# Editing a minibinder against molybdenum cofactor cytidylyltransferase

The target was bacterial molybdenum cofactor cytidylyltransferase.

Target sequence: MILAAGSSSRMGTPKQALRLHGGSLLRRTALAALDAGCAPVIVVTGANAEVSRGEIEGLDVVEAFNPAWEMGMGSSVRTGMEALDRVGPDVETAVLLVCDQPHVTADVVLGLIAAHVHAARPLTASAYGGAAGVPAVFSRALFGELRAIEGAAGAREVIRRHAASAHLVPFALGEVDVDTPEDFARVSAEAERGSGAGVRDG

Starting binder sequence: MEEKVYKVKRNNLLRFFQELAKEDEELILAFAYAVKVGRKLPLGEEETFEYGNFRIRVRKEEDGDYTLWVRRL

Here is the predicted structure of the unmutated complex.
């Protein structure tokens, strides 16, 4: 489940379409989930839904439009869970991603899934910035709480409530997110320095 | 030393890992590493390596799925 319903008000343009190596922020996140072997992949859209739909064109993903996107992240999580119930009623595990973490790769998602299955706890969350956060993996035991989220906090409330019993996976680069034009400029500059030997590197 | 064979669909790895955990949870991290190796292979190619107490061979099949062989050392 990929949350892409936000308005990008502090960015001034739809962040879902901002481009780094490998495509837009949204397309990169969708590909990371697909390449990590997730299925179904649900993309929750809201503000700028037509832009987001363009960025996932041709991918084996399910779009779930949240008409209540102005209500905040909790409504988007509920929308994603409703779509999951329709297209994947037998899934035992949900992976939650956001599109504004540019360092989330297929290897990061795969490692988190494997750690979740190995630890056998209801929640596996990424650890960065002194807190637990997304990307996060929820067992079916927690799906009821994801369906019941109210308000703007989204999945962070569920993660915080279960953090003491969660399996935490260190992911320092998860602290990097793209929320402002300055953030995007910084992330773009870092990506160019990583390839600065005159040869692009994967 | 018994060699086991696993067929893995590339687009349903979570289900594969959940089933693997029922059989031998020690293999989960080893097979996660093996899939990371396999993702980088050309179609039809394979690689063999050791991970912990296991020897693993991963092949990326022509359809992009994986075959994994494992033997405990």
């Amino acid at each position: 489940m990929i949350l892409a319903a936000g308005s990008s008000s502090r960015m001034g343009t739809p962040k879902q379409a901002l481009r780094l190596h490998g495509g837009s922020l949204l397309r990169r996140t969708a590909l990371a989930a697909l390449d990590a072997g997730c299925a179904p992949v649900i993309v929750v859209t809201g503000a700028n839904a037509e832009v987001s739909r363009g960025e996932i064109e041709g991918l084996d993903v399910v779009e779930a439009f949240n008409p209540a996107w102005e209500m905040g992240m909790g409504s988007s999580v509920r929308t994603g869970m409703e779509a999951l119930d329709r297209v994947g009623p037998d899934v035992e595990t949900a992976v939650l991603l956001v599109c504004d973490q540019p360092h989330v790769t297929a290897d990061v998602v795969l490692g988190l899934i494997a750690a979740h299955v190995h630890a056998a706890r209801p929640l596996t969350a990424s650890a960065y910035g002194g807190a637990a956060g997304v990307p996060a993996v929820f067992s079916r035991a927690l799906f009821g709480e994801l369906r019941a989220i109210e308000g703007a906090a989204g999945a962070r409330e569920v993660i915080r409530r279960h953090a003491a019993s969660a399996h935490l996976v260190p992911f320092a680069l998860g602290e990097v997110d793209v929320d402002t034009p300055e953030d995007f400029a910084r992330v773009s500059a870092e990506a160019e320095r990583g390839s600065g030997a005159g040869v692009r590197d994967g | 030393m018994e060699e086991k064979v696993y067929k893995v669909k590339r687009n349903n790895l979570l289900r594969f890992f959940q089933e693997l955990a029922k059989e031998d949870e020690e293999l989960i991290l080893a097979f996660a590493y093996a899939v990371k190796v396999g993702r980088k292979l050309p179609l039809g190619e394979e690689e063999t390596f050791e991970y912990g107490n296991f020897r693993i061979r991963v092949r990326k099949e022509e359809d992009g799925d994986y075959t994994l062989w494992v033997r405990r050392l």

All structures and binding outcomes described here were predicted by computation, and none was measured.

## Trial 1: K36Q

K36, on the binder's second helix, lay against target D107 and L110. Changing it to glutamine was predicted to improve binding, and the variant became the parent, the design to which further edits were applied.

Q36 kept those contacts and added a hydrogen bond to the backbone of D107, while binder K40 gained a salt bridge to D107. The neutral amide may have suited the backbone while leaving the target's carboxylate available to K40.

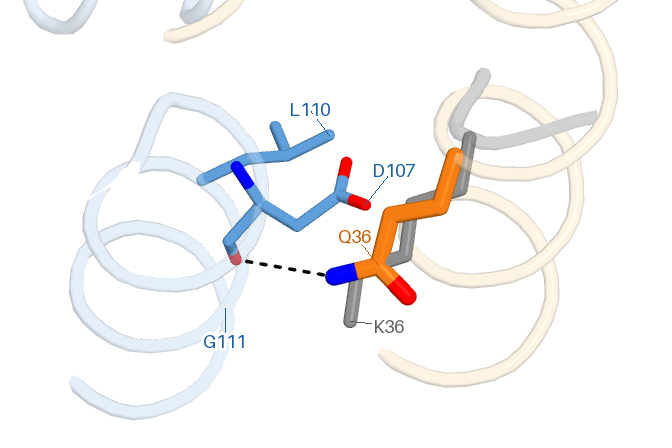
K36Q, with the old side chain in gray, the new one in orange, and target D107, L110 and G111 in blue. The close-ups each come from a single predicted structure, whose polar contacts are dashed; some don't hold up in repeat predictions, and the text doesn't count them.

## Trial 2: N11G, L13N and V35W

Binder loop residue N11 grazed target G37 and A39, L13 on the first helix met G37, and V35 on the second met L110. Together, the edits were predicted to impair binding severely.

No reliable bound structure emerged. Asparagine may have removed useful nonpolar surface, or tryptophan may have crowded target L110, but the effects could not be separated.

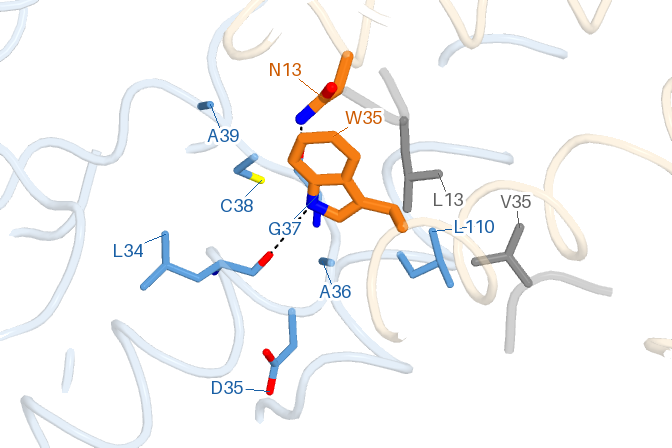
L13N and V35W near target D35, A36, G37 and L110.

## Trial 3: N11K, Q18K and K40P

In the parent, N11 skimmed target G37 and A39, first-helix Q18 hydrogen-bonded to T93, and second-helix K40 paired with D107. Predicted binding fell sharply with these edits.

The variant could not be placed with confidence. Proline cannot form a salt bridge and can disrupt a helix, although either new lysine might also have contributed.

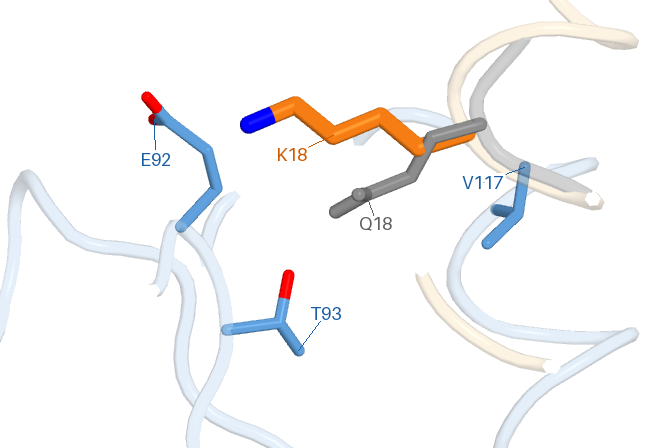
Q18K laid onto the parent's pose, beside target E92, T93 and V117.

## Trial 4: Q18R and A32V

Binder Q18 had its hydrogen bond to target T93, while A32 on the second helix lightly touched L110 and A114. Enlarging both was predicted to impair binding greatly.

There was no dependable complex to inspect. Arginine may have fitted poorly beside target T93, or the branched valine may have held the helices apart.

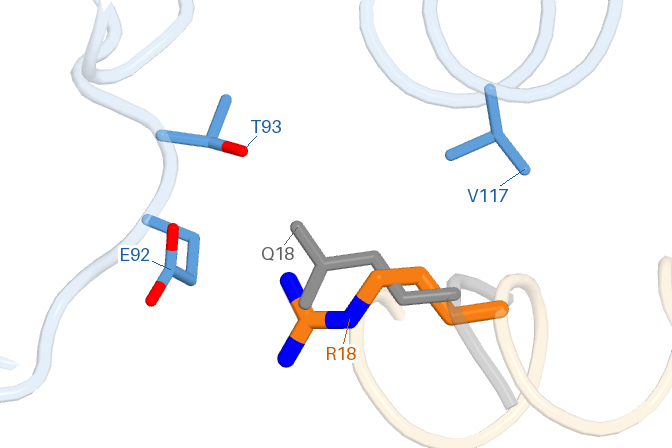
Q18R with target E92, T93 and V117.

## Trial 5: R39N

R39, on the binder's second helix, formed a salt bridge with target D107. Asparagine at this position was enough to impair predicted binding severely.

The binder's placement became uncertain. Asparagine is short and neutral, so it probably gave up the salt bridge without offering enough surface in exchange.

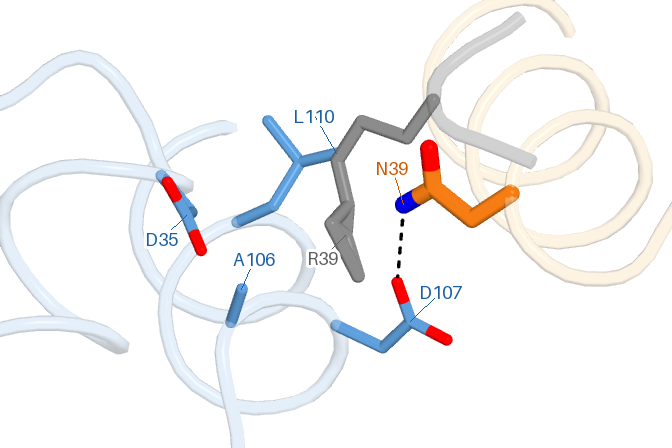
R39N near target D35, A106, D107 and L110.

## Trial 6: R39K

This edit replaced the same binder arginine, the partner of target D107, with another positive residue. It too was predicted to impair binding greatly.

Again no trustworthy pose resulted. Positive charge alone was apparently insufficient, which suggests that the reach or broad, flat end of arginine mattered.

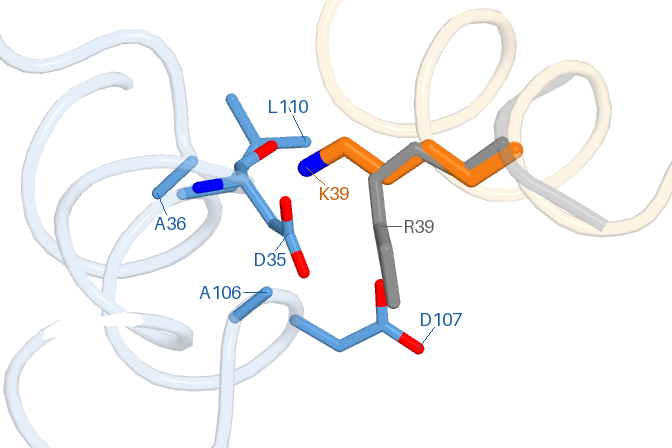
R39K laid onto the parent's pose, near target D35, D107 and L110.

## Trial 7: L14Y and A21R

On the binder's first helix, L14 rested against target T93 and I113, and A21 only just reached V117. The pair of edits was predicted to improve binding and was carried forward.

Y14 retained the leucine's contacts and extended to target V117. R21 lay against V117 and hydrogen-bonded to its backbone, while binder L13 lost contact with target G37. Fuller coverage of V117 by either larger side chain could explain the gain.

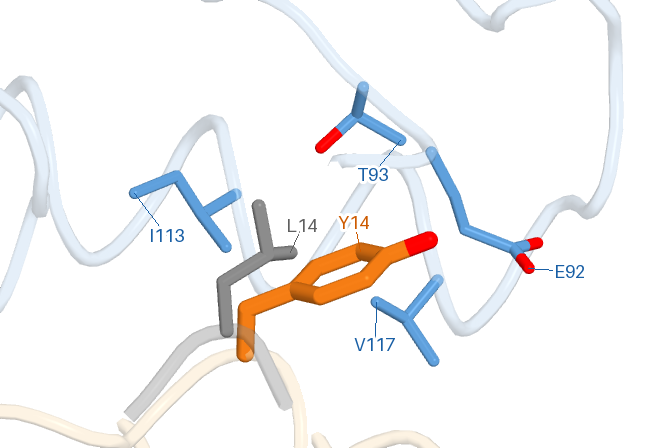
L14Y among target E92, T93, I113 and V117.

## Trial 8: R10E and F17L

Binder loop residue R10 brushed target G37, and F17 on the first helix covered L110, A114 and V117. A large loss of predicted binding followed these edits.

No convincing bound arrangement was found. Leucine may have been too small to span that nonpolar patch, though the charge reversal at binder position 10 could not be ruled out.

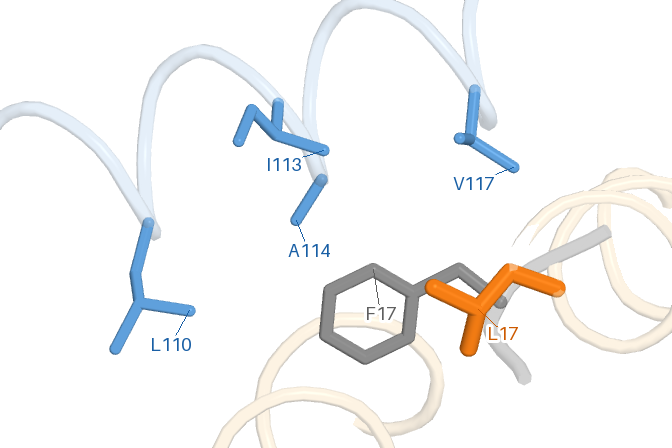
F17L facing target L110, I113, A114 and V117.

## Trial 9: Q18H, E25Y and I28W

Binder Q18 now made only slight contact with target E92 and V117. On the second helix, E25 grazed target H118, and I28 sat against A114, V117 and H118. The combination was predicted to impair binding strongly.

The binder adopted a different pose, in which H18 had no stable contact. Y25 hydrogen-bonded to the backbone of target A36 and touched G37, while W28 met L110. The bulkier rings may not have fitted the original arrangement.

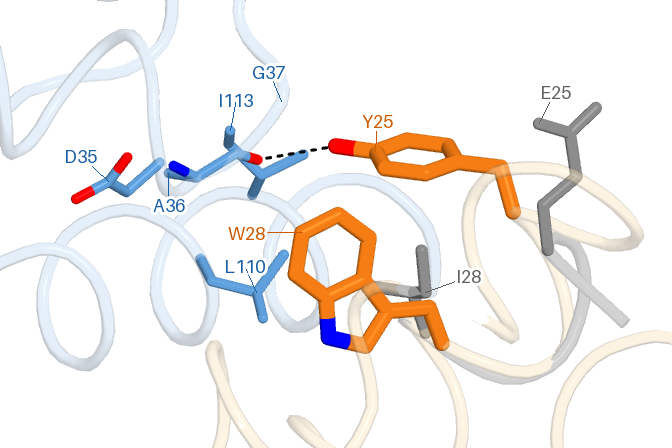
I28W and E25Y near target A36, G37 and L110, with the parent laid onto the new pose.

## Trial 10: R10Y, E25R and L29E

Binder R10 and E25 lightly touched target G37 and H118, respectively, and second-helix L29 leaned on A114 and H118. These edits greatly impaired predicted binding.

The complex could not be modelled reliably. One plausible cost was placing a charged glutamate, which prefers water, where leucine had covered target A114.

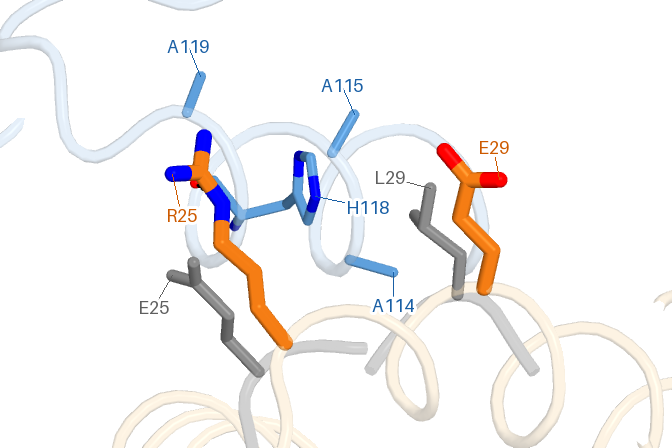
E25R and L29E beside target A114, A115 and H118.

## Trial 11: L13Y and R39F

In the parent, L13 contacted target L110 and R39 held its salt bridge with D107. Making both aromatic was predicted to improve binding greatly, and this design became the parent.

Y13 spread across target A36, G37 and L110, while F39 lay over A106, D107 and L110. Binder Y14 gained a hydrogen bond to target E92, although binder Q36 lost contact with L110 and K40 lost its salt bridge. Broad packing by the rings apparently outweighed the lost charge pairs.

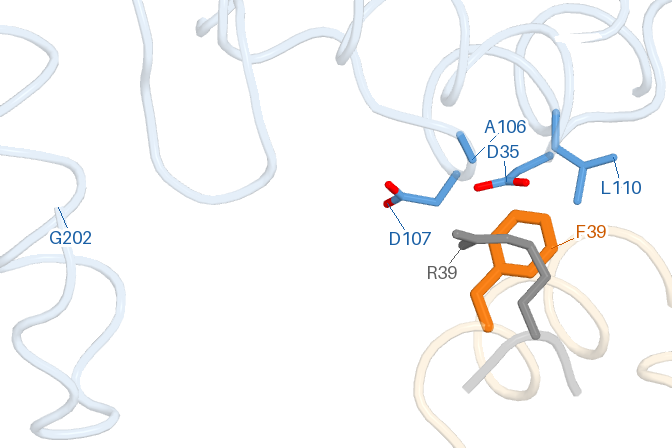
R39F with target D35, A106, D107 and L110.

## Trial 12: Y13L and E25R

Binder Y13 covered target A36, G37 and L110, whereas E25 scarcely reached H118. Restoring leucine and introducing arginine was predicted to impair binding severely.

L13 touched only target L110, and binder Y14 and Q18 lost hydrogen bonds to E92. R25 contacted target H118 and hydrogen-bonded to its backbone, and binder F39 reached D35, but these additions did not compensate. Tyrosine may have helped seat the whole first helix, though its effect was not isolated.

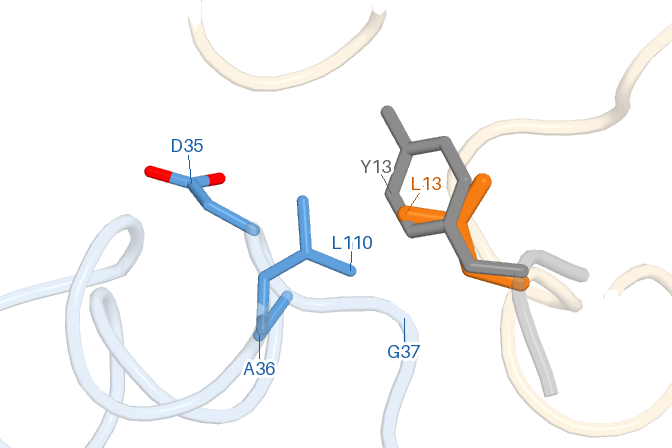
Y13L near target A36, G37 and L110.

## Trial 13: E25P, K40H and V70A

Binder E25 grazed target H118, while neither K40 nor V70, on the fourth strand, had a lasting target contact. Predicted binding improved, and all three edits passed into the parent.

H40 lay against target D107 and hydrogen-bonded to it. P25 still only skimmed H118, and A70 made no stable contact. Histidine offered the most visible explanation, but the other edits might have acted through the binder's own shape.

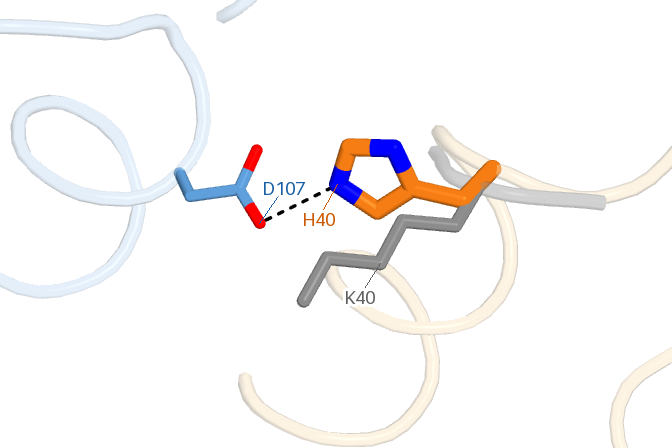
K40H beside target D107.

## Trial 14: Y13P, Y14L and F39R

Binder Y13 met target A36, G37 and L110, and F39 met A106, D107 and L110. Y14 hydrogen-bonded to target E92 and touched T93, I113 and V117. Replacing these rings was predicted to impair binding greatly.

P13 lost target A36, L14 retained only I113, and R39 traded packing for the D107 salt bridge. Binder Q18 also lost its bond to E92, and H40 its packing against D107. The reduced coverage probably mattered, and proline may have distorted the first helix.

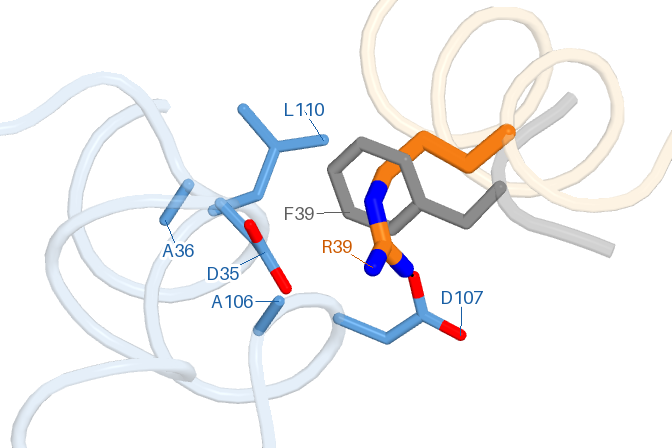
F39R near target A106, D107 and L110.

## Trial 15: F17T and A32G

Binder F17 spanned target L110, A114 and V117, and A32 lightly touched L110 and A114. Shrinking both brought a steep fall in predicted binding.

The pose changed, leaving T17 in faint contact with target L110 and G32 grazing L110, G111 and A114. Removing the ring likely hollowed out the interface, while glycine may have loosened the second helix.

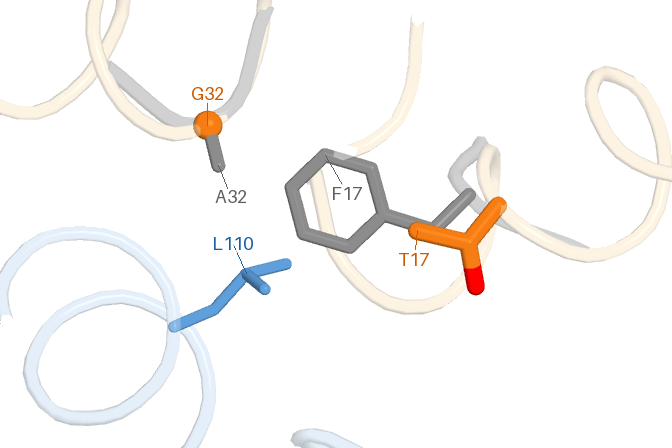
F17T and A32G near target L110, with the parent laid onto the new pose.

## Trial 16: I28Q and L29G

Binder I28 rested on target A114, V117 and H118, with L29 also against H118. The two edits were predicted to impair binding severely.

No credible pose remained. A polar amide and a residue lacking a side chain probably could not replace the second helix's nonpolar surface.

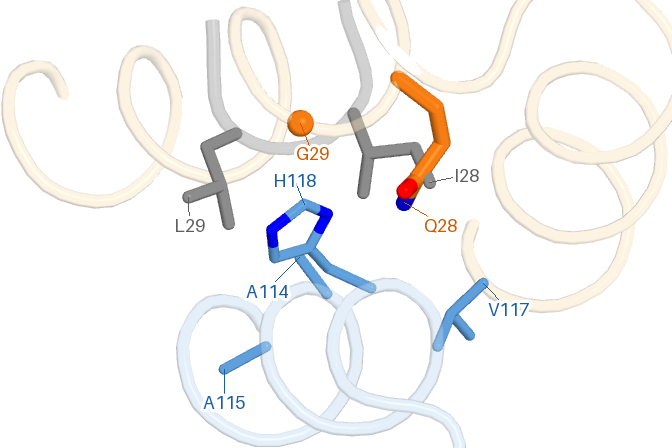
I28Q and L29G facing target A114, V117 and H118.

## Trial 17: R21H and F39L

Binder R21 touched target V117 and hydrogen-bonded to its backbone, while F39 covered A106, D107 and L110. These replacements strongly impaired predicted binding, so the parent was retained.

H21 contacted target V117 and H118 without the hydrogen bond, and L39 no longer reached L110. Either loss could have been responsible.

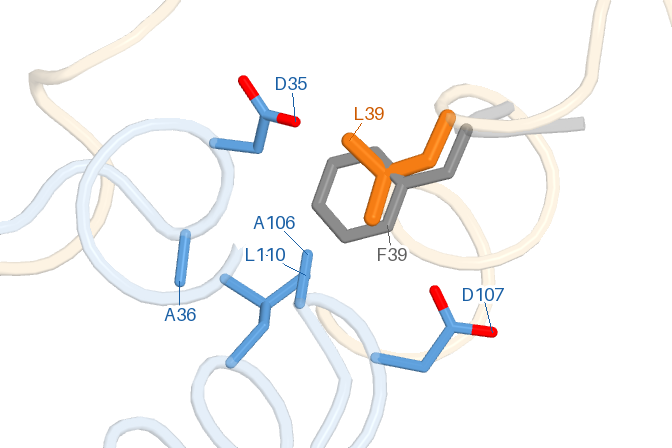
F39L with target A106, D107 and L110.

## The best design

The design from trial 13 was the best overall, with predicted binding greatly improved over the start. It carried L13Y, L14Y, A21R, E25P, K36Q, R39F, K40H and V70A.

Final binder sequence: MEEKVYKVKRNNYYRFFQELRKEDPELILAFAYAVQVGFHLPLGEEETFEYGNFRIRVRKEEDGDYTLWARRL

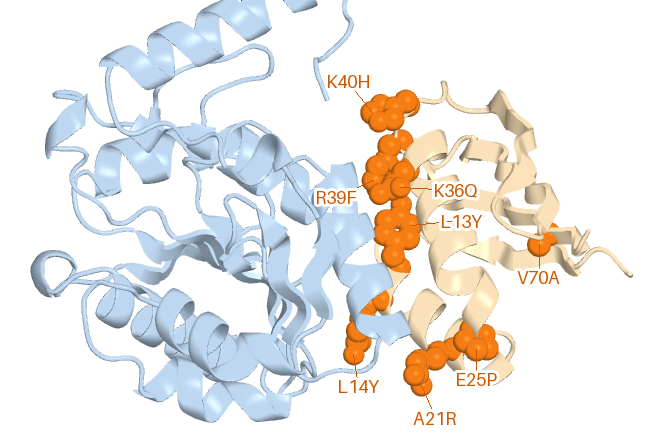
The final complex, with the target in pale blue, the binder in pale orange and side chains that differ from the start as orange spheres.

## What this target wants from a binder

The predictions favored broad nonpolar coverage of the target helix running through L110, I113, A114, V117 and H118. The binder supplied this with aromatic F17 at the center and aliphatic I28, L29 and V35 alongside. Further rings widened the footprint: Y13 toward target A36 and G37, Y14 toward E92 and T93, and F39 over A106, D107 and L110.

Around that core, the favored designs carried hydrogen-bonding side chains. Binder Q36 and H40 engaged target D107, Y14 and Q18 engaged E92, and the long R21 reached the backbone of V117. A salt bridge to D107 appeared dispensable once the aromatic packing was present.

The predictions argued against shrinking the binder's rings, making positions 28 and 29 polar, or putting asparagine or lysine at 39. Variants with tryptophan at 28 or 35, or with Q18 or A32 replaced, also fared poorly. Only K36Q, R39N and R39K were tried alone, so the other preferences remain inferences from combined edits.